The starting design is a nanobody that sits on its target, a bacterial NFACT RNA-binding domain-containing protein, mainly through CDR2, with help from CDR1, CDR3 and the framework. All structures and outcomes here are computed rather than measured, with effects on binding read from models of the complex and the scores of their interfaces.

Target: MMPEVFEYVLPGDWIVLAGKTDADNDRLSLKIAKSDDWWFHVRGMPGSHVILRAKKGVEPDRETLKRAAAIAAYHSKARNGGVVAVSCTQARYVSKPPGAKPGTVSIRKEIVLKVHPGIEER

Starting nanobody: EVQLVESGGGLVQAGESLRLSCAASGSIRGAIIIGWYRQPPGKQREGVAAIFVGDSIYYAESVKGRFAISKANAKNTVYLQMNSLRPEDTAVYYCKVSRSGQSYWGQGTQVTVSS

Predicted starting complex, target first:
């Protein structure tokens, strides 16, 4: 089934994709994401998997990472809350444990970004 | 705005091949997602294949290994090569391009595969 995603364009022409359903999240994180892409998900609650598409030879600055994390917070149970902790790693460190339900993955090398939910774009 | 026109559909027998084309009125180089969808008789439209920004490609399981999506940016054209066609592939095929938060759809082209 074709993954359905939300699409965002951030300053510097950074592209963000957010999954719409648990099945879309799996396909996005495991099939569409490339190894060096950045992956985001709110900690400890339901929410979309979010991918910031990597650019060859360019590292996203912290502001760009925080904007992508804010999108993940926006697409979560914490949308209308205050500051939210969001897990961030690279897609190569995201894996599907055997037998895990749709939308459930394991991650390694996590960093945590604290952000307000929002879909701020250019 | 991007206008999309599909062509290359027709009536073929099972096992044969068809190549669909989708001509865009503007540049497709900056597209976030370029895809082919199909609507079988009496069913909802379903995704078949897509190219995502950064050139990752997705295929529906039912067509994987038989269909190939490609694009020619210089020609503003998207292609779907359909090999080993089956009666179940009978549908109206649509191309879709998304960019800058907007989705554009073609009018569709009929593909009919007889047994």
């Amino acid at each position: 089934m074709m993954p359905e995603v939300f699409e965002y364009v951030l300053p510097g022409d950074w592209i963000v994709l957010a999954g719409k359903t648990d099945a879309d999240n799996d396909r996005l994180s495991l099939k569409i994401a490339k190894s060096d892409d950045w992956w985001f998900h709110v900690r400890g609650m339901p929410g979309s998997h979010v991918i910031l598409r990597a650019k060859k030879g360019v590292e996203p600055d912290r502001e760009t990472l925080k904007r992508a994390a804010a999108i993940a917070a926006y697409h979560s149970k914490a949308r209308n809350g205050g500051v939210v902790a969001v897990s961030c790693t690279q897609a190569r460190y995201v894996s599907k444990p055997p037998g895990a339900k749709p939308g459930t993955v394991s991650i390694r090398k996590e960093i945590v970004l604290k952000v307000h939910p929002g879909i701020e774009e250019r | 705005e991007v206008q999309l026109v599909e062509s290359g559909g027709g009536l073929v027998q099972a096992g044969e091949s068809l190549r669909l084309s989708c001509a865009a009125s503007g540049s497709i180089r900056g597209a976030i997602i370029i895809g082919w969808y199909r609507q079988p008789p009496g069913k909802q439209r379903e995704g078949v294949a897509a190219i995502f920004v950064g050139d990752s490609i997705y295929y529906a399981e039912s067509v994987k290994g038989r269909f190939a999506i490609s694009k020619a940016n210089a020609k503003n054209t998207v292609y779907l090569q359909m090999n080993s066609l089956r009666p179940e592939d009978t549908a109206v095929y649509y191309c879709k391009v998304s960019r800058s938060g907007q989705s554009y759809w073609g009018q569709g082209t009929q593909v009919t595969v007889s047994s």

Residues are numbered sequentially along each chain, not by an antibody scheme, and every substitution is in the nanobody. In CDR2, Phe52 and Tyr58 both rest on the target's Pro3 and helical Ile32, while Val53 touches its strand residue Ile15. Ser56 hydrogen-bonds to the target's Arg53 and Ile32 backbone. The nanobody's Tyr37, Ala50 and Tyr58 meet target Met2, and its Ile32, Ile33 and Ser98 gather around target Glu7.

The first mutant, I32H+F52W+V53E+S56V, falls far behind the starting design in the prediction. All four positions touch the target in the starting design, and two nonpolar side chains become polar or charged. The mutant cannot be placed reliably on the target, so no contacts can account for the result.

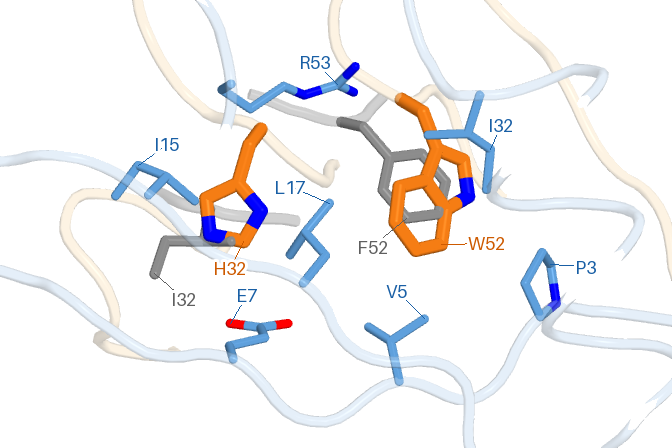
F52W and I32H near target Pro3, Glu7, Ile15 and Ile32, with old side chains gray, new ones orange and target residues blue. Throughout, dashed lines are the polar contacts of just the one model drawn; a bond that most other predictions lack is treated as absent in the text.

With S56V alone, predicted affinity increases. Valine gives up serine's hydrogen bonds but keeps contact with target Ile32 and adds contact with Lys34. A branched side chain probably covers this partly nonpolar spot well enough to repay the lost bonds. This mutant becomes the running best.

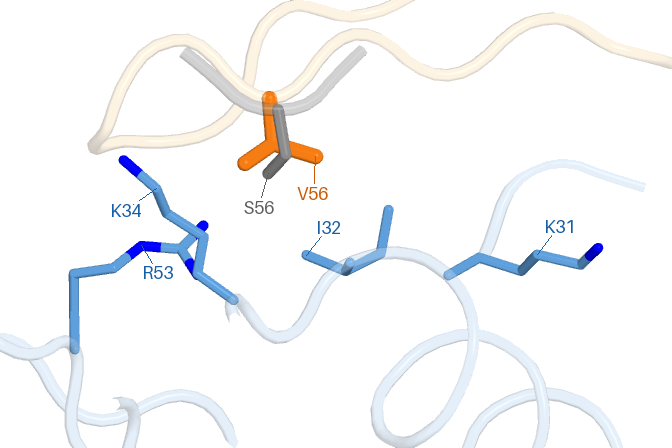
S56V beside target Lys31, Ile32, Lys34 and Arg53.

R29S+V53F+V56T+G101R is predicted to improve binding over the running best and replaces it. Where valine packed only on target Ile15, Phe53 also reaches Leu17, Ile32, Ile51 and Arg53, a largely hydrophobic patch that suits an aromatic ring. Thr56 keeps a branched shape against target Ile32 and restores the hydrogen bond to Arg53. Arg101 in CDR3 forms a salt bridge with target Glu121, and the unchanged Asp55 pairs with target Lys34 and Arg53. Position 29 stays out of contact. The gain belongs to the four substitutions together.

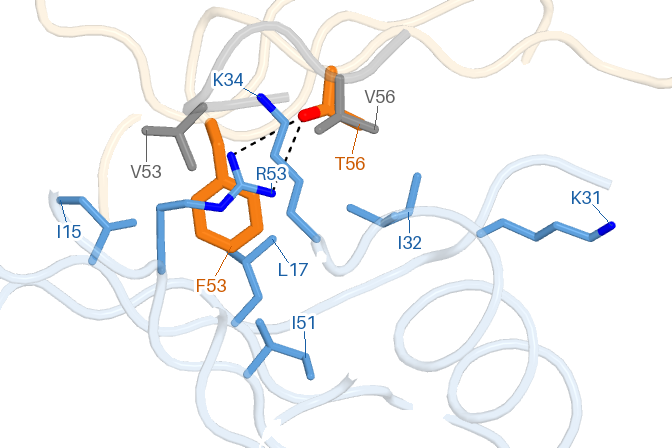
V53F and V56T among target Ile15, Leu17, Ile32, Ile51 and Arg53.

For A50I+F53W+T56Y+Y58L, predicted affinity decreases sharply. Trp53 keeps the patch and adds target Leu28, and Ile50 still meets Met2. However, Tyr56 loses the bond to target Arg53, and Leu58 holds only Pro3, where tyrosine also reached Met1, Met2, Arg27, Lys31 and Ile32. Tyr56 takes over some of those contacts, apparently without making up the loss.

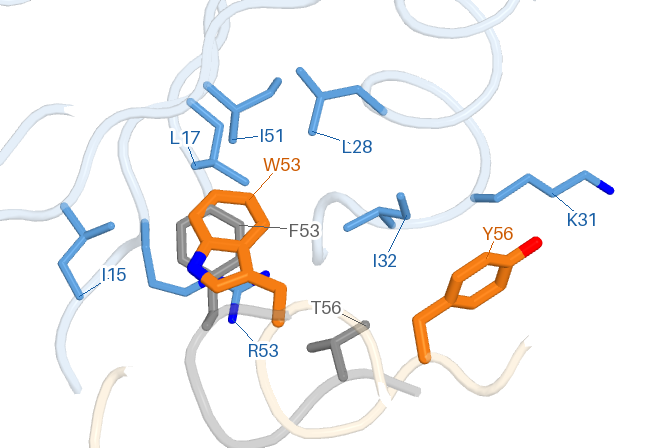
F53W and T56Y with target Ile15, Leu17, Leu28, Lys31 and Ile32.

G30S+A50G+I57L comes out ahead in the prediction and is carried forward as the running best. Positions 30 and 57 make no lasting contact before or after, and Gly50 only grazes the target Met2 that alanine touched. The nanobody's Tyr37 now leans on that methionine and its Arg99 on target Val9, while its Arg101 leaves Tyr8. A small shift in seating may be responsible, but the contacts offer no clear explanation.

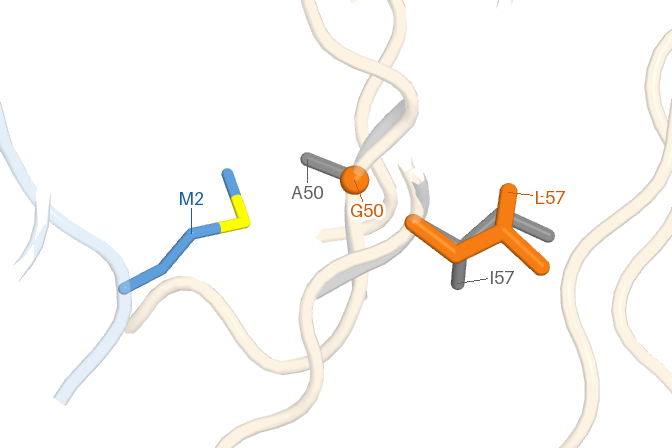
A50G and I57L, shown with target Met2.

D55N+Y58F+S98Y+R101E is predicted to diminish binding greatly. Neutral Asn55 loses the salt bridges to target Lys34 and Arg53, and Glu101 puts a negative charge beside target Glu121. Phe58 keeps most of the ring's packing but loses the hydrogen bonds to target Met1 and Arg27, and Tyr98 loses serine's bond to Glu7. Each substitution removes a polar pairing, so any could contribute.

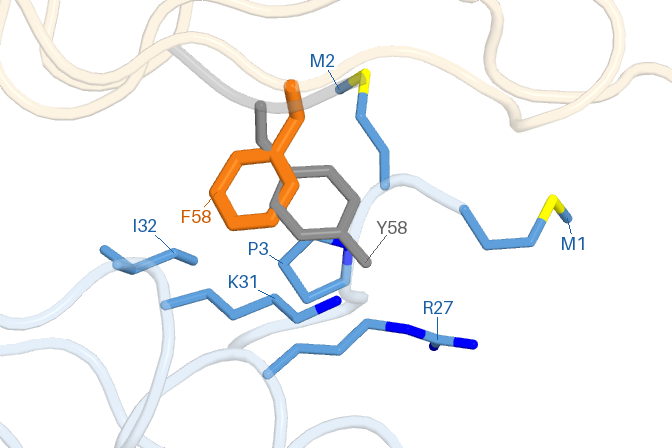
Y58F against target Met1, Met2, Pro3, Arg27, Lys31 and Ile32.

Y58K by itself is far inferior by the score. Tyrosine bridges the target's N-terminus and helix, packing broadly and hydrogen-bonding to Arg27 and the Met1 backbone. Lysine touches only target Ile32. A flexible chain probably cannot replace the flat ring, and its charge is a poor match for the nearby target Arg27 and Lys31.

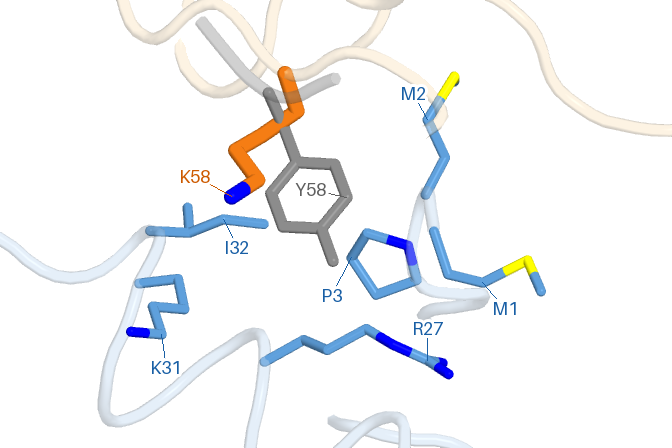
Y58K with target Met1, Met2, Pro3, Arg27, Lys31 and Ile32.

I34L+F53V+R101G+Q102V is predicted to impair binding severely. Positions 34 and 102 remain off the interface, while the other two revert to their starting residues. Val53 packs only on target Ile15, and Gly101 swaps the salt bridge with target Glu121 for a backbone bond to Glu7. The nanobody's Asp55 also loses both salt bridges, suggesting that the residue at 53 helps position its loop.

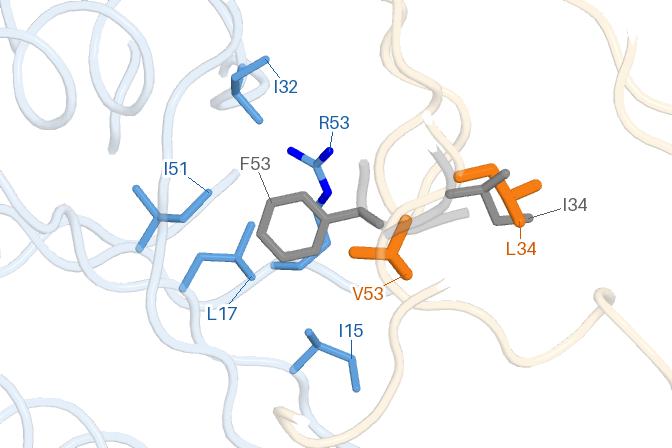
F53V and I34L, shown with target Ile15, Leu17, Ile32, Ile51 and Arg53.

S100H leaves predicted affinity about the same, and the running best stands. Like serine, histidine bonds to target Glu121 and, through its backbone, to Glu7. Its ring adds packing on target Val9 and Glu121, but the nanobody's Arg99 loses Val9, so the changes may cancel.

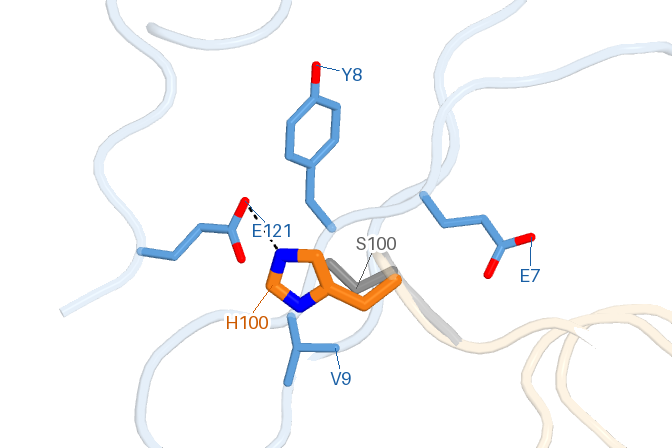
S100H beside target Glu7, Tyr8, Val9 and Glu121.

The mutant I33M+Y58L+S98K+R99K comes out far behind in the prediction. Leu58 retains only target Ile32 from tyrosine's many partners. Met33 and Lys98 both let go of target Glu7, the lysine resting on Val5 instead. Lys99 keeps arginine's charge but not its salt bridge to target Asp13 or its contact with Val9. A new salt bridge from the nanobody's Lys96 to target Glu4 evidently does not compensate.

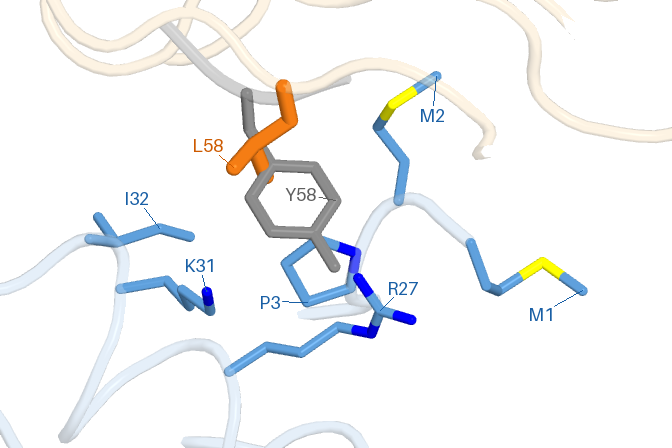
Y58L with target Met1, Met2, Pro3, Arg27, Lys31 and Ile32.

Predicted affinity decreases with F53N. Asparagine touches and hydrogen-bonds to target Arg53 but abandons Ile15, Leu17, Ile32 and Ile51, and the nanobody's Asp55 loses its bridge to that arginine. This single substitution suggests that covering the hydrophobic patch is worth more than a hydrogen bond at its edge.

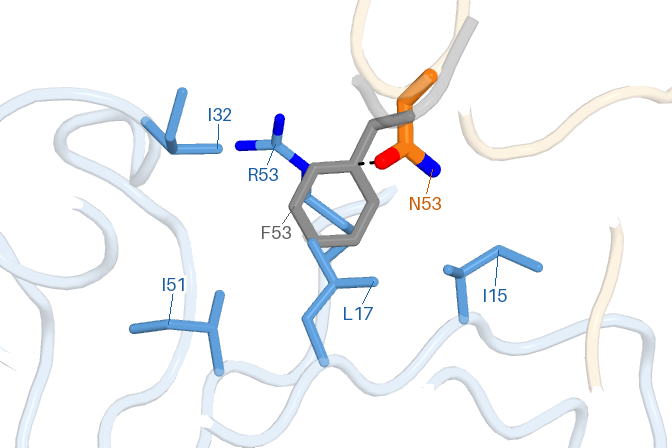
F53N facing target Ile15, Leu17, Ile32, Ile51 and Arg53.

I33L+F52W+S100Y is much inferior by the score. Trp52 keeps phenylalanine's partners and adds target Val5 and Leu17, but the neighboring Phe53 loses target Ile32 and Ile51, perhaps displaced by the larger ring. Leu33 moves from target Glu7 to Met2, and Tyr100 trades the bonds to Glu7 and Glu121 for packing on Val9. Added bulk here comes at the cost of existing contacts.

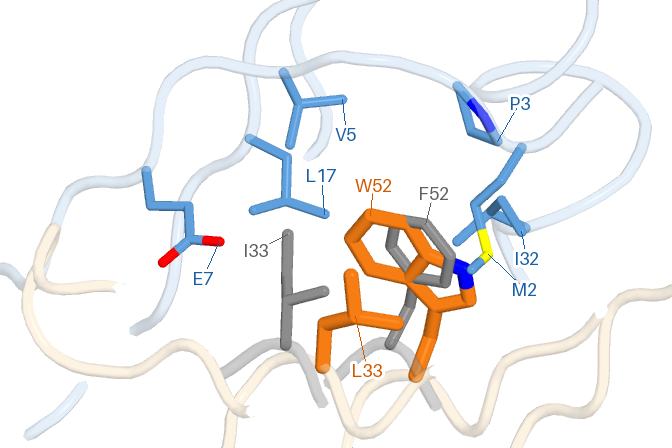
F52W and I33L near target Met2, Pro3, Val5, Glu7, Leu17 and Ile32.

G50A+F52Y+F53G+Y58E is predicted to impair binding heavily. Gly53 has no side chain to cover the hydrophobic patch. Glu58 forms a salt bridge with target Arg27 and still touches Ile32, but gives up the rest of tyrosine's contacts. Tyr52 gains a bond to the target's Pro3 backbone, while Ala50 hardly reaches Met2. The new polar contacts seem a poor exchange for two aromatic rings.

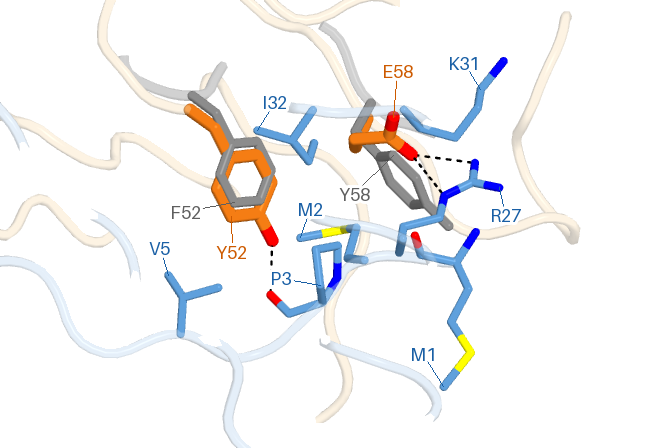
Y58E and F52Y with target Met2, Pro3, Val5, Arg27 and Ile32.

F53S is predicted to diminish binding. Serine makes a backbone bond to target Arg53 but none of phenylalanine's packing. The nanobody's Gly54 and Thr56 pick up hydrogen bonds while its Asp55 loses both salt bridges. As with asparagine, a small polar residue appears to leave the patch bare and unsettle the loop.

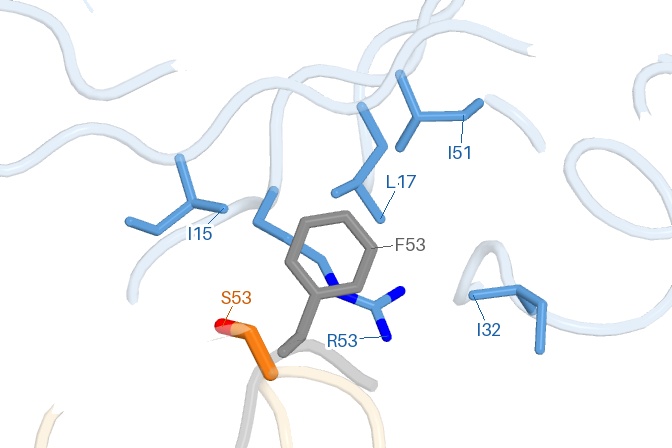
F53S facing target Ile15, Leu17, Ile32, Ile51 and Arg53.

With F53T+T56S+R101G, predicted affinity decreases steeply. Thr53, like valine, packs only on target Ile15, and the salt bridges from the nanobody's Asp55 disappear again. Ser56 keeps threonine's contacts and adds a bond to the target's Ile32 backbone, while Gly101 forfeits the pairing with Glu121. The drop exceeds that of the single substitutions at 53, which fits a contribution from Arg101 without isolating it.

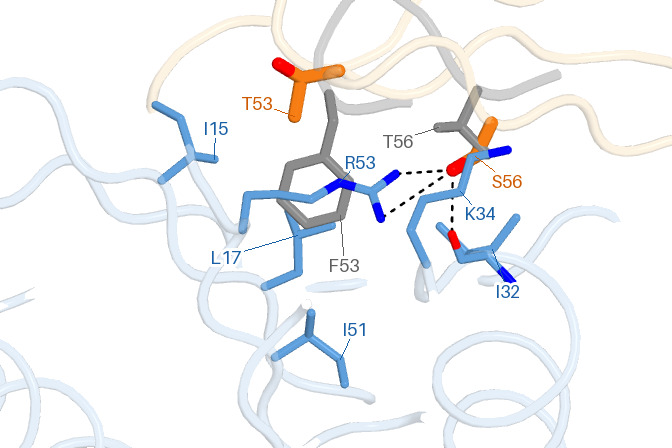
F53T and T56S among target Ile15, Leu17, Ile32, Lys34, Ile51 and Arg53.

I32K+F53I+T56I+Y58N trails far behind in the prediction. It removes two interface rings and the hydroxyl at 56, and puts a charge where the nanobody's Ile32 touched target Glu7 and Ile15. The modelled placement is too uncertain to show which contacts survive.

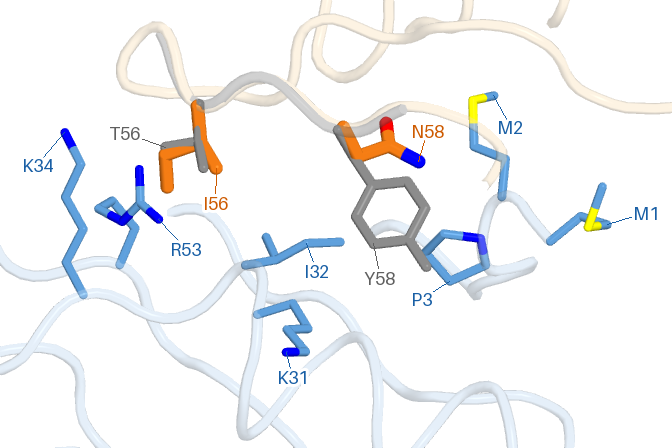
Y58N and T56I, laid onto the earlier design's pose, near target Met2, Pro3, Lys31, Ile32 and Arg53.

I32L+F52L+Y58Q+S100N is far inferior by the score. Leu32 preserves isoleucine's contacts, but Leu52 holds only target Pro3, losing Met2 and Ile32, and Gln58 keeps only a hydrogen bond to target Arg27. Asn100 shifts from target Glu7 and Glu121 to Val9. Thinner packing around the target's N-terminus and helix is a likely cause.

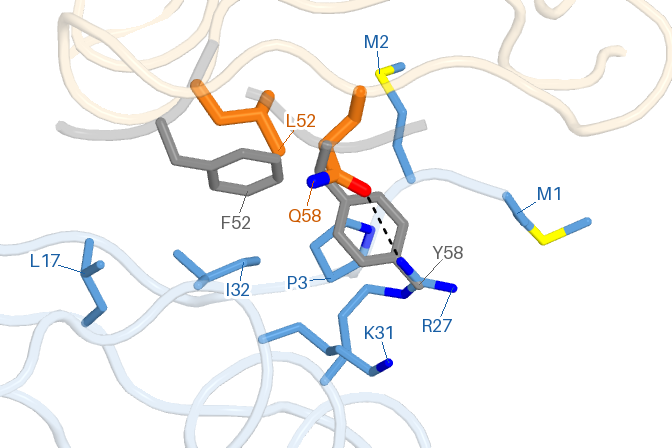
Y58Q and F52L with target Met1, Met2, Pro3, Arg27, Lys31 and Ile32.

The best design overall carries R29S+G30S+A50G+V53F+S56T+I57L+G101R. It comes out far ahead of the starting design in the prediction, with a confidently modelled interface.

Final nanobody: EVQLVESGGGLVQAGESLRLSCAASGSISSAIIIGWYRQPPGKQREGVAGIFFGDTLYYAESVKGRFAISKANAKNTVYLQMNSLRPEDTAVYYCKVSRSRQSYWGQGTQVTVSS

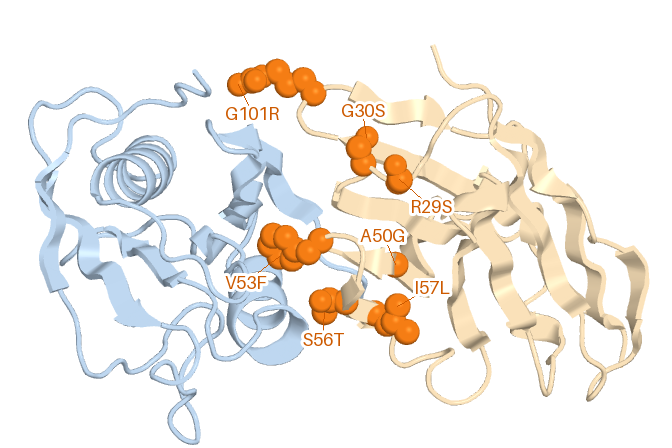
The whole final complex, with the target pale blue, the nanobody pale orange and side chains that differ from the start as orange spheres.

For this target, the predictions favor an aromatic CDR2. The best-supported needs, both tested by single substitutions, are Phe53 over the target's Ile15, Leu17, Ile32 and Ile51, and Tyr58 spanning its N-terminus and helix. They also favor a small branched residue at 56, valine or threonine, against target Ile32, and accept serine or histidine at 100. Evidence from combined substitutions supports keeping the nanobody's Phe52, Ile32 and Ile33 for packing and Ser98 for its bond to target Glu7. It also supports matching charges, with Asp55 facing target Lys34 and Arg53, Arg99 facing target Asp13, and Arg101 facing target Glu121. The predictions disfavor small or polar residues at 53 and lysine at 58, and every mutant that replaces Tyr58 falls far behind. With less certainty, they warn against an acid beside target Glu121 and against larger rings that gain contacts at their neighbors' expense.